# Redesigning a minibinder against a gamma-glutamylcyclotransferase family protein

The target is a gamma-glutamylcyclotransferase family protein from Alcanivoracaceae.

Target sequence: MAFHRVFVYGTLLAGEANHHWLRGAPCLGAWRTPACYRLFSLGAYPVLVPGGRYAVEGEMYRVDEAGLALLDRLEDYPVDYLRRQLRTPFGPAWVYYQKQPPQGGRLLPHGNWRRVRARPTVGEPQ

Starting binder, the first template: MKKTIAELYEEESYYEGKEALDLYLKLTGKSDDDVDSEAFMAFYEKQMDIFEKRFKEKYGLNQ

Backbone model:
């Protein structure tokens, strides 16, 4: 059975609104990316964009093929988000990202979604 | 506490990422605001190939 690593940095983090989509997948540990990314907030969720001077804080999870397919549905891959492999100390890992900064996004220089914690929302977070 | 391989990788790769971005901007003449994410990531992957070979040799991880 094939397994995947997925680096998450937003609503999938432990304690965040969409964490349950991981369905109890093991957490391999916390990780901070190299300082070559940008993280934007759209209020209810963040977007990672490669190519900036910032690190992004997150967590690494191990999922099976069904788990990855479930996350693809959550992220509406490949329409809303793309995914790519990152090199990590845990080995290659998937990350969901966008190619360009989102319209209306607020840059988070500290790269830590939990610090901003989404503004109060009444809708379903993404 | 002694550092794990994962902690050493995070520390050293952080620096490599910063260096890769700085070099990319110098070579292309682009500003921080004008980085093409896909072009940068292709460049970064080449830099990381070199880094990972050196990292594995440094810590005896070649098999």
């Amino acid at each position: 059975m094939a397994f995947h690593r997925v680096f998450v940095y937003g609503t999938l983090l432990a304690g965040e609104a969409n964490h349950h989509w991981l369905r109890g997948a093991p957490c391999l540990g916390a990780w901070r990316t190299p300082a070559c990314y940008r993280l934007f907030s759209l209020g209810a969720y963040p977007v990672l964009v490669p190519g900036g001077r910032y690190a992004v804080e997150g967590e690494m999870y191990r999922v099976d093929e069904a788990g990855l397919a479930l996350l693809d549905r959550l992220e509406d891959y490949p329409v809303d988000y793309l995914r790519r492999q990152l090199r990590t100390p845990f080995g290659p890992a998937w990350v969901y990202y966008q190619k360009q900064p989102p319209q209306g996004g607020r840059l988070l220089p500290h790269g830590n979604w939990r610090r901003v914690r989404a503004r109060p929302t009444v809708g379903e977070p993404q | 506490m002694k550092k794990t391989i994962a902690e050493l990788y995070e520390e050293e790769s952080y620096y490599e990422g910063k260096e890769a971005l700085d070099l990319y901007l110098k070579l292309t003449g682009k500003s921080d605001d004008d980085v093409d994410s896909e072009a940068f990531m292709a460049f970064y992957e080449k830099q990381m190939d070199i880094f990972e070979k050196r990292f594995k040799e440094k810590y005896g991880l070649n098999q």

Every structure and every effect on binding described here was computed from models; none has been tested in the laboratory.

## Aspartate 32 to glutamate

The mutation of aspartate 32 to glutamate, in the loop between the binder's two helices, seemed to do nothing for predicted binding. Asp32 had formed a salt bridge with the target's Arg53. Glu32 kept that salt bridge and also lay against the arginine. Both side chains carry the same negative charge, which probably explains why the longer one made so little difference. The template kept Asp32.

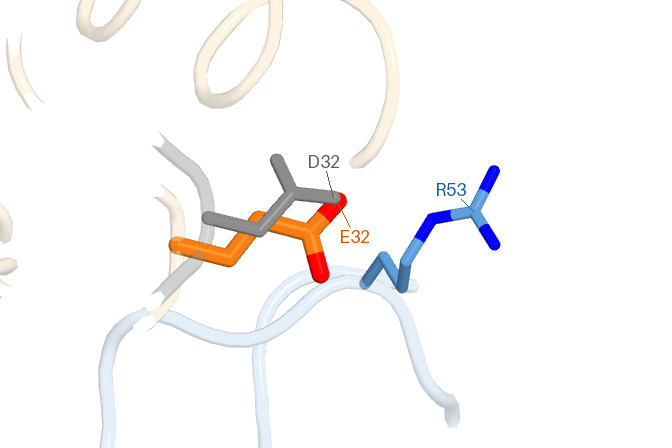
The aspartate 32 to glutamate mutation beside target Arg53, with the old side chain in gray, the new one in orange and the target in blue. Dashes in these pictures mark polar contacts in a single prediction; the description keeps to bonds found in a majority of the models.

## Methionine 41 to aspartate

The design with methionine 41 changed to aspartate, in helix 2, looked like a worse binder than the template in the predictions. Met41 had rested against the target's Pro50 and Arg84. The model could not place Asp41 with any certainty, so no dependable contact replaced the old ones. A likely reason is that a short, charged side chain cannot supply the greasy surface that methionine offered to Pro50. Met41 stayed.

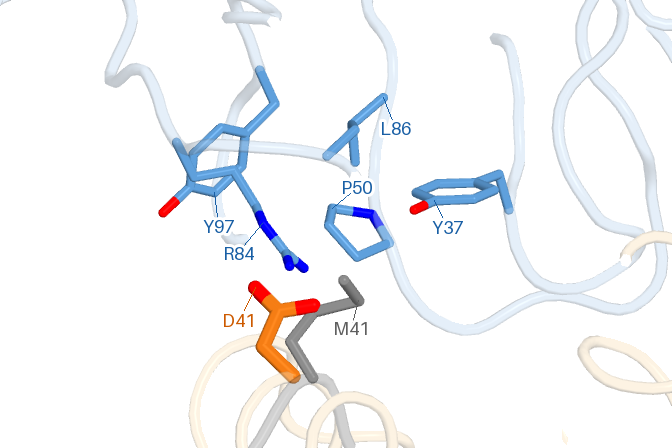
The methionine 41 to aspartate mutation, shown with target residues Tyr37, Pro50, Arg84, Leu86 and Tyr97.

## Glutamate 52 to tyrosine

After glutamate 52 was changed to tyrosine, near the end of helix 2, the binder was predicted to hold on to the target more loosely than the template did. Glu52 had both covered the target's Arg87 and paired with it in a salt bridge. Tyr52 had no reliably modeled position. Tyrosine is neutral, so the loss of a negative charge facing Arg87 probably mattered. The template was unchanged.

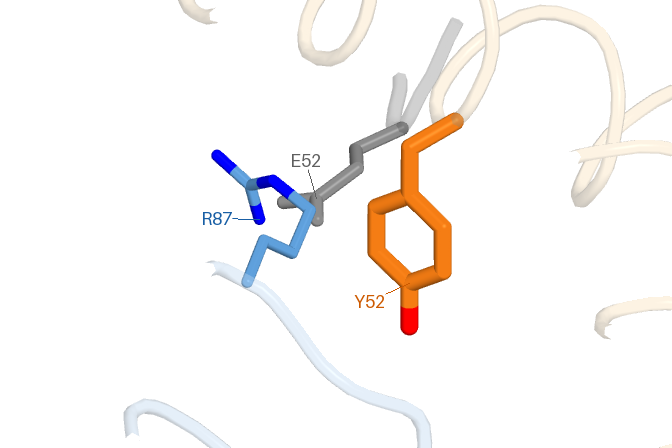
The glutamate 52 to tyrosine mutation next to target Arg87.

## Tyrosine 14 to valine

With tyrosine 14 in helix 1 changed to valine, the computed result was a binder likely looser than the template. Tyr14 had reached across four target residues: Arg32, Pro34, Ala35 and Ala55. None of those contacts could be confirmed for Val14, whose placement was uncertain. Valine is much smaller and has no aromatic ring, so it probably left part of this surface uncovered. Tyr14 was retained.

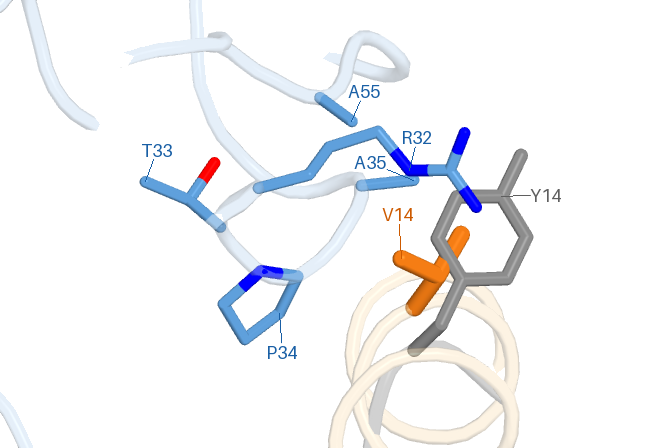
The tyrosine 14 to valine mutation, with target residues Arg32, Thr33, Pro34, Ala35 and Ala55.

## Alanine 6 to lysine

The affinity of the design with alanine 6 changed to lysine was estimated to be higher than that of the template. This position lies near the start of helix 1, where Ala6 had made only slight contact with the target's Pro89. Lys6 lay firmly against both Pro89 and the neighboring Phe90. The gain plausibly came from length: lysine can reach a surface that alanine's single methyl group cannot. Lys6 was carried into the new template.

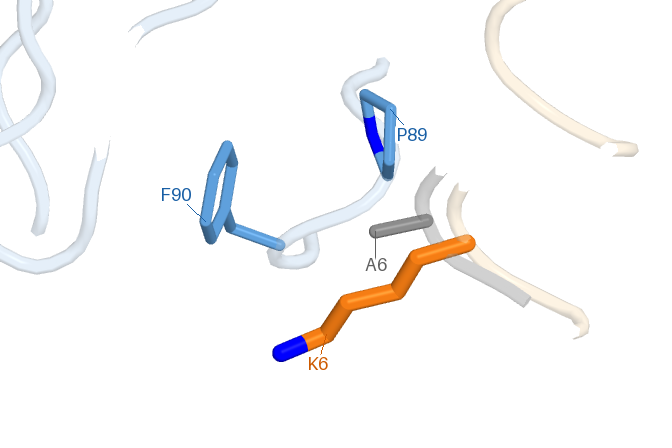
The alanine 6 to lysine mutation beside target residues Pro89 and Phe90.

## Leucine 21 to isoleucine

The mutation of leucine 21 to isoleucine, in helix 1, seemed to help a great deal in the predictions. Leu21 had sat against the target's Gly52 and Arg53. Ile21 kept Gly52 but exchanged the Arg53 contact for Cys36 and Gly51. The two side chains are equally greasy and equal in size, so the benefit probably lay in their different branching, which suited this patch better. Ile21 joined Lys6 in the template.

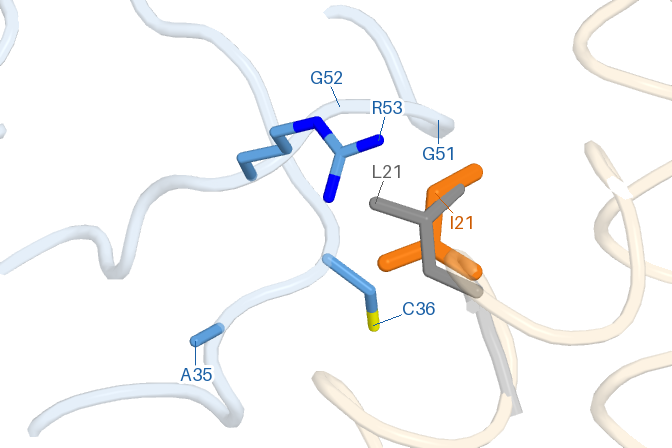
The leucine 21 to isoleucine mutation, with target residues Ala35, Cys36, Gly51, Gly52 and Arg53.

## Aspartate 22 to glutamate with aspartate 32 to glutamate

The design combining aspartate 22 to glutamate, in helix 1, with aspartate 32 to glutamate, in the loop, looked like a better binder than the template by prediction. Both aspartates had already formed salt bridges with the target's Arg53, and both glutamates kept them. Glu22 added packing against that arginine. Glu32 gave up its own packing there but touched Gly52 and formed a side-chain hydrogen bond to the backbone of Arg53.

The extra length may have allowed these added contacts. Glutamate 32 alone had made little difference in the earlier template, but aspartate 22 to glutamate was not tried alone, so the gain belongs to the pair. Both glutamates were carried forward.

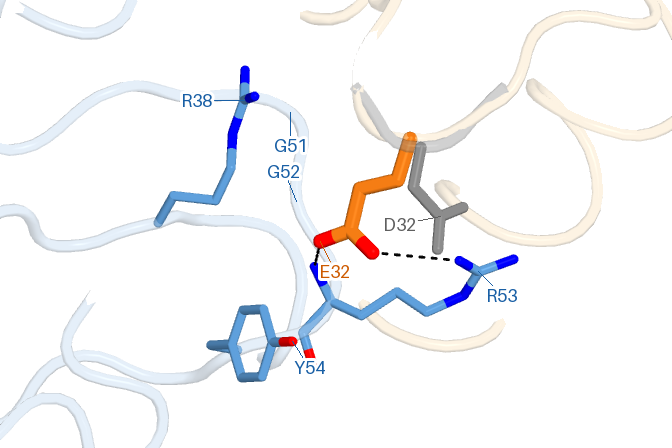
The aspartate 32 to glutamate mutation, with target residues Arg38, Gly51, Gly52, Arg53 and Tyr54.

## Isoleucine 21 to leucine with glutamate 22 to aspartate

After isoleucine 21 was changed to leucine and glutamate 22 to aspartate, the binder was predicted to hold on to the target far more loosely than the template did. Leu21 returned to Gly52 and Arg53 on the target, losing Cys36 and Gly51. Asp22 kept its salt bridge with Arg53 but no longer lay against it. Nearby, Glu32 lost its contact with Gly52 and its hydrogen bond to the backbone of Arg53, and Val35 lost Gly51.

The result fits the earlier preference for isoleucine at position 21, although the share due to Asp22 is unknown. The template kept Ile21 and Glu22.

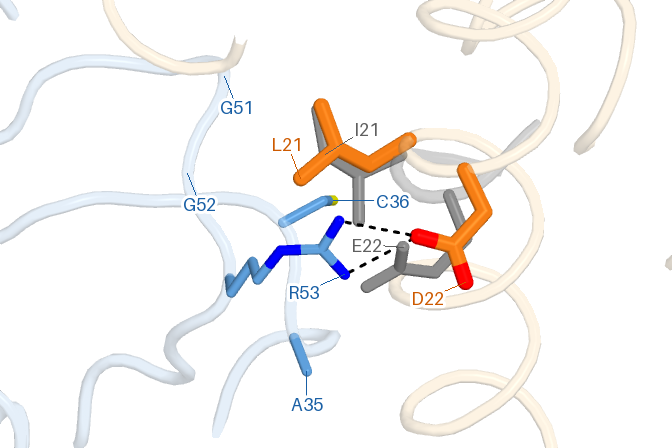
The isoleucine 21 to leucine and glutamate 22 to aspartate mutations, with target residues Ala35, Cys36, Gly51, Gly52 and Arg53.

## Lysine 18 to isoleucine with glutamate 22 to aspartate

With lysine 18 changed to isoleucine and glutamate 22 to aspartate, both in helix 1, the computed result was a binder likely looser than the template. Lys18 had only brushed the target's Ala35, whereas Ile18 lay squarely against it. Asp22 again kept the salt bridge with Arg53 but lost the packing.

Elsewhere, a backbone-to-backbone hydrogen bond between Tyr14 and the target's Ala35 disappeared, as did Glu32's contact with Gly52 and its hydrogen bond to the backbone of Arg53. Those losses may have outweighed the new greasy contact, but the two mutations cannot be separated. Neither was kept.

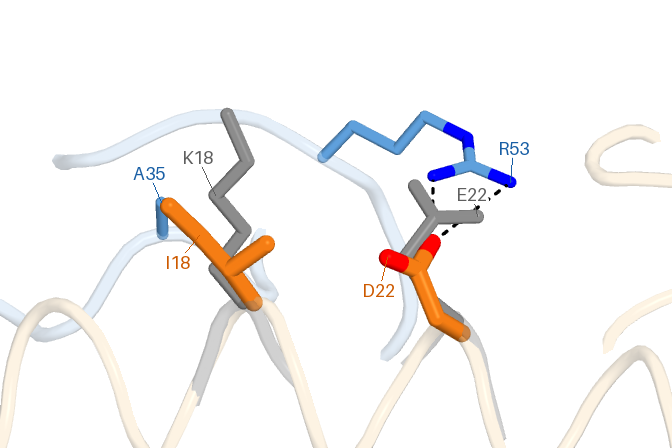
The lysine 18 to isoleucine and glutamate 22 to aspartate mutations, with target residues Ala35 and Arg53.

## Glutamate 32 to proline with glutamate 38 to leucine and glutamate 52 to histidine

The affinity of the design with glutamate 32 changed to proline, glutamate 38 to leucine and glutamate 52 to histidine was estimated to be far lower than that of the template. Pro32, in the loop, kept only faint contact with the target and lost the salt bridge with Arg53. In helix 2, Leu38 still covered Lys99 but lost a salt bridge with Arg84 and a hydrogen bond to Tyr97. His52 still touched Arg87, without the salt bridge.

Glu45 switched its salt bridge from Arg87 to Arg84, and Met48 lost its contact with Arg87. Removing three acids from an arginine-rich surface probably hurt, though no single change can be blamed. All three glutamates stayed.

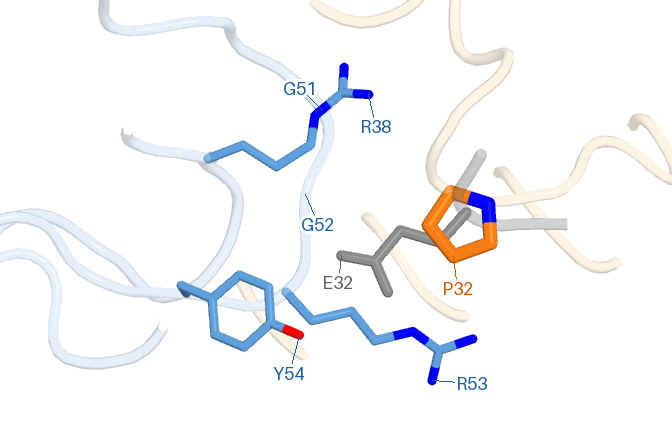
The glutamate 32 to proline mutation, with target residues Arg38, Gly51, Gly52, Arg53 and Tyr54.

## Serine 37 to alanine with tyrosine 44 to phenylalanine and lysine 53 to alanine

The combination of serine 37 to alanine, tyrosine 44 to phenylalanine and lysine 53 to alanine, all in helix 2, seemed to help in the predictions. Ser37 had formed hydrogen bonds to the backbones of the target's Pro50 and Lys99. Ala37 lost these but still lay against both residues. Phe44 kept Tyr44's contact with Cys36 and added Pro34. Position 53 had no steady target contact before or after.

Met41 also gained Tyr37, while Glu22 lost its packing on Arg53. The greasier Phe44 may have contributed, but the gain belongs to the trio as tested. All three mutations entered the template.

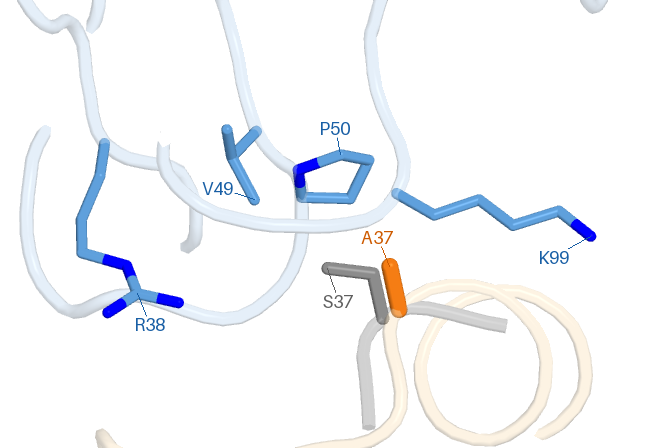
The serine 37 to alanine mutation, with target residues Arg38, Val49, Pro50 and Lys99.

## Leucine 25 to glutamine with phenylalanine 40 to glutamine

The design with leucine 25 changed to glutamine, in helix 1, and phenylalanine 40 to glutamine, in helix 2, looked like a far worse binder than the template by prediction. Leu25 had made only marginal contact with the target's Arg53, but Phe40 had covered Cys36 and Gly51. Neither glutamine could be placed reliably. Losing Phe40's greasy aromatic surface is a plausible cause, though the part played by position 25 remains unknown. Both original residues stayed.

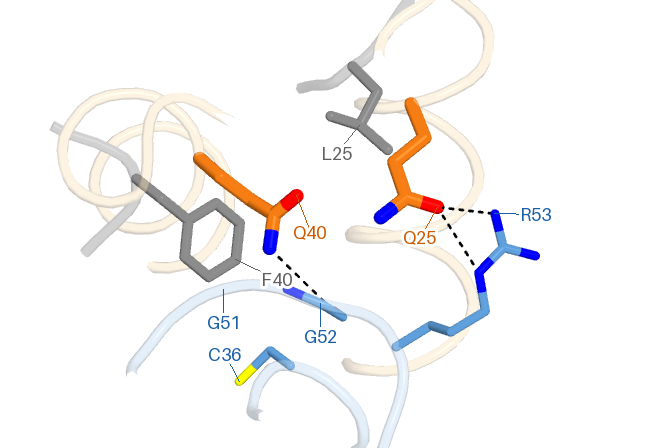
The phenylalanine 40 to glutamine and leucine 25 to glutamine mutations, with target residues Cys36, Gly51, Gly52 and Arg53.

## Aspartate 33 to tryptophan with phenylalanine 40 to serine and phenylalanine 44 to leucine

After aspartate 33 was changed to tryptophan, phenylalanine 40 to serine and phenylalanine 44 to leucine, the binder was predicted to hold on to the target far more loosely than the template did. Loop residue Asp33 had only grazed the target's Arg38, and Trp33 found no steady contact. In helix 2, Ser40 lost Phe40's grip on Cys36 and kept only a light touch on Gly51 and Pro50. Leu44 held Cys36 but lost Pro34.

Met41 gained Tyr97. Glu10 lost its hydrogen bond to the backbone of Arg32, and Glu32 lost both Gly52 and its hydrogen bond to the backbone of Arg53. Serine's small, polar side chain was probably a poor substitute for phenylalanine, but the trio was tested only together. The template did not change.

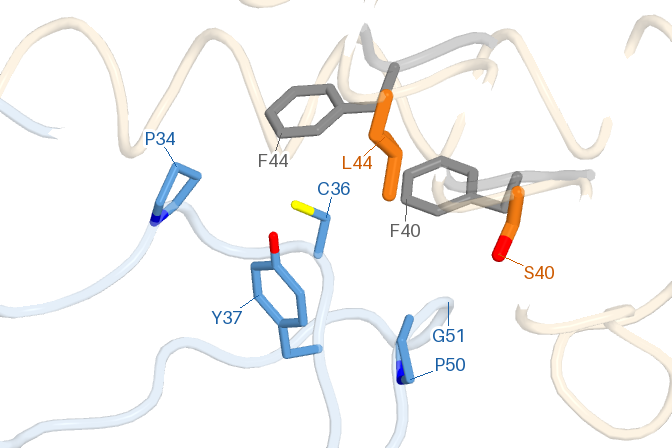
The phenylalanine 44 to leucine and phenylalanine 40 to serine mutations, with target residues Pro34, Cys36, Tyr37, Pro50 and Gly51.

## Phenylalanine 44 to leucine

With phenylalanine 44 changed to leucine on its own, the computed result was a binder likely on par with the template. Leu44 again held the target's Cys36 and lost Pro34. Glu10 exchanged its hydrogen bond to the backbone of Arg32 for a salt bridge with that residue, and Glu32 lost the same two contacts as in the preceding design. Phe40 gained Pro50, and Met41 gained Leu86.

Both side chains are greasy, which may be enough at this position. The result also suggests that the preceding drop came mainly from tryptophan 33, serine 40 or their combination. Phe44 remained in the template.

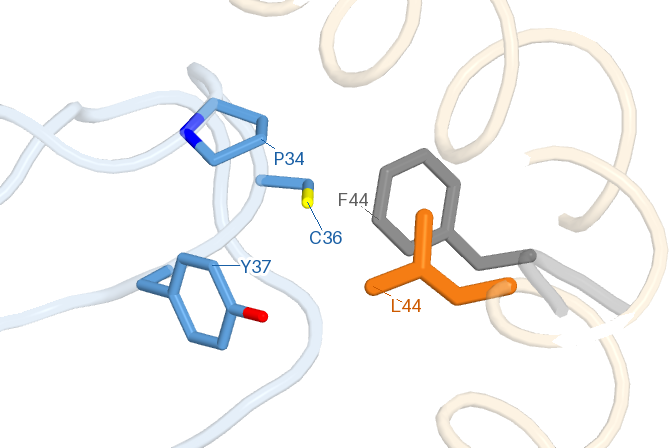
The phenylalanine 44 to leucine mutation, with target residues Pro34, Cys36 and Tyr37.

## Glycine 17 to aspartate

The affinity of the design with glycine 17 changed to aspartate, in helix 1, was estimated to be far lower than that of the template. Gly17, which has no side chain, had passed lightly over the target's Pro34, Ala35 and Cys36. Asp17 had no dependable modeled position. There was probably little room here for a bulkier, charged residue. Gly17 stayed.

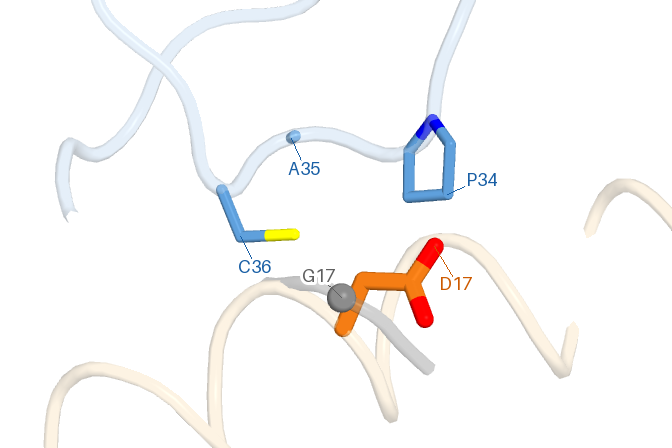
The glycine 17 to aspartate mutation, with target residues Pro34, Ala35 and Cys36.

## Lysine 6 to phenylalanine

The mutation of lysine 6 to phenylalanine, in helix 1, seemed to do nothing for predicted binding. Lys6 had covered the target's Pro89 and Phe90; Phe6 covered both and added Trp31. The contacts do not show why this extra packing brought no gain. Either large side chain appeared able to serve this edge of the site. The template kept Lys6.

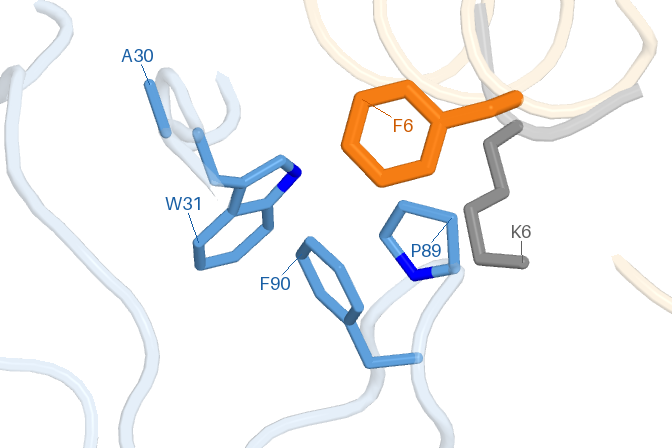
The lysine 6 to phenylalanine mutation, with target residues Ala30, Trp31, Pro89 and Phe90.

## Glutamate 10 to leucine with lysine 18 to tryptophan

The design with glutamate 10 changed to leucine and lysine 18 to tryptophan, both in helix 1, looked like a far worse binder than the template in the predictions. Glu10 had lain against the target's Trp31 and Arg32 and formed a hydrogen bond to the backbone of Arg32. Leu10 made only weak contacts there. Trp18 gained packing against Arg53, where Lys18 had merely skimmed Ala35.

Tyr9 lost Thr88, and Glu32 lost Gly52 and its hydrogen bond to the backbone of Arg53. Leucine cannot form the side-chain hydrogen bond that glutamate made, which may account for part of the drop. The effect of Trp18 was not isolated. Neither mutation was adopted.

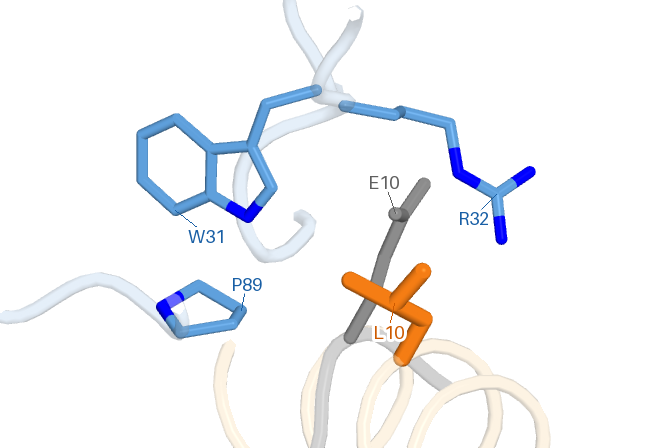
The glutamate 10 to leucine mutation, with target residues Trp31, Arg32 and Pro89.

## Glutamate 32 to glutamine

After glutamate 32 in the loop was changed to glutamine, the binder was predicted to hold on to the target about as tightly as the template did. Glu32 had touched the target's Arg38, Gly52 and Arg53, with a salt bridge to Arg53 and a hydrogen bond to its backbone. Gln32 kept Arg38 and Gly52 and formed a hydrogen bond with Arg53, but it carried no charge for a salt bridge. Polar contact may therefore be sufficient at this position. Glu32 remained.

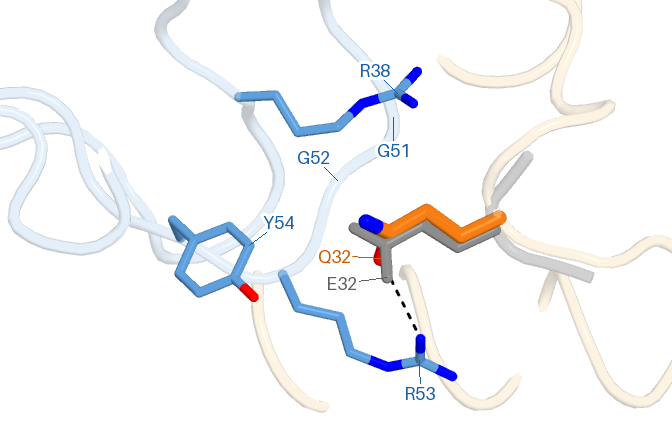
The glutamate 32 to glutamine mutation, with target residues Arg38, Gly51, Gly52, Arg53 and Tyr54.

## The final design

The best design overall was the template that carried lysine 6, isoleucine 21, glutamate 22, glutamate 32, alanine 37, phenylalanine 44 and alanine 53. It was predicted to bind far better than the starting design, and its interface was modeled with confidence.

Final binder sequence: MKKTIKELYEEESYYEGKEAIELYLKLTGKSEDDVDAEAFMAFFEKQMDIFEARFKEKYGLNQ

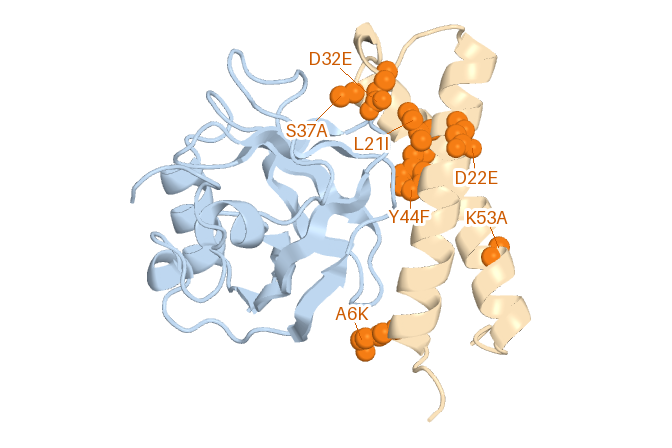
The whole final complex, with the target in pale blue, the binder in pale orange and the side chains that differ from the start as orange spheres.

## What this target wants from a binder

The predictions favored a greasy center surrounded by polar and acidic contacts. Isoleucine at position 21 was the clearest preference, since it beat leucine in a direct comparison. Tyrosine 14 and methionine 41 also mattered: valine and aspartate, respectively, were poor replacements. Phenylalanine 40 looked important, but both of its polar replacements were tested alongside other mutations. Position 44 accepted phenylalanine or leucine.

Around the center, the target presented several arginines. Glutamate 52 suited Arg87 better than tyrosine did. Position 32 tolerated aspartate, glutamate or glutamine; proline appeared only in a poor triple mutant. Glutamate 10 and glutamate 22 seemed worth keeping, though neither was tested alone. At position 6, a long or large side chain was favored, with lysine and phenylalanine predicted to be about equal.

The predictions advised against filling the space at glycine 17 with aspartate, and against giving up greasy contacts at the center for small or polar side chains. They also showed that a new contact was no guarantee of a gain: phenylalanine 6 added one without any predicted benefit.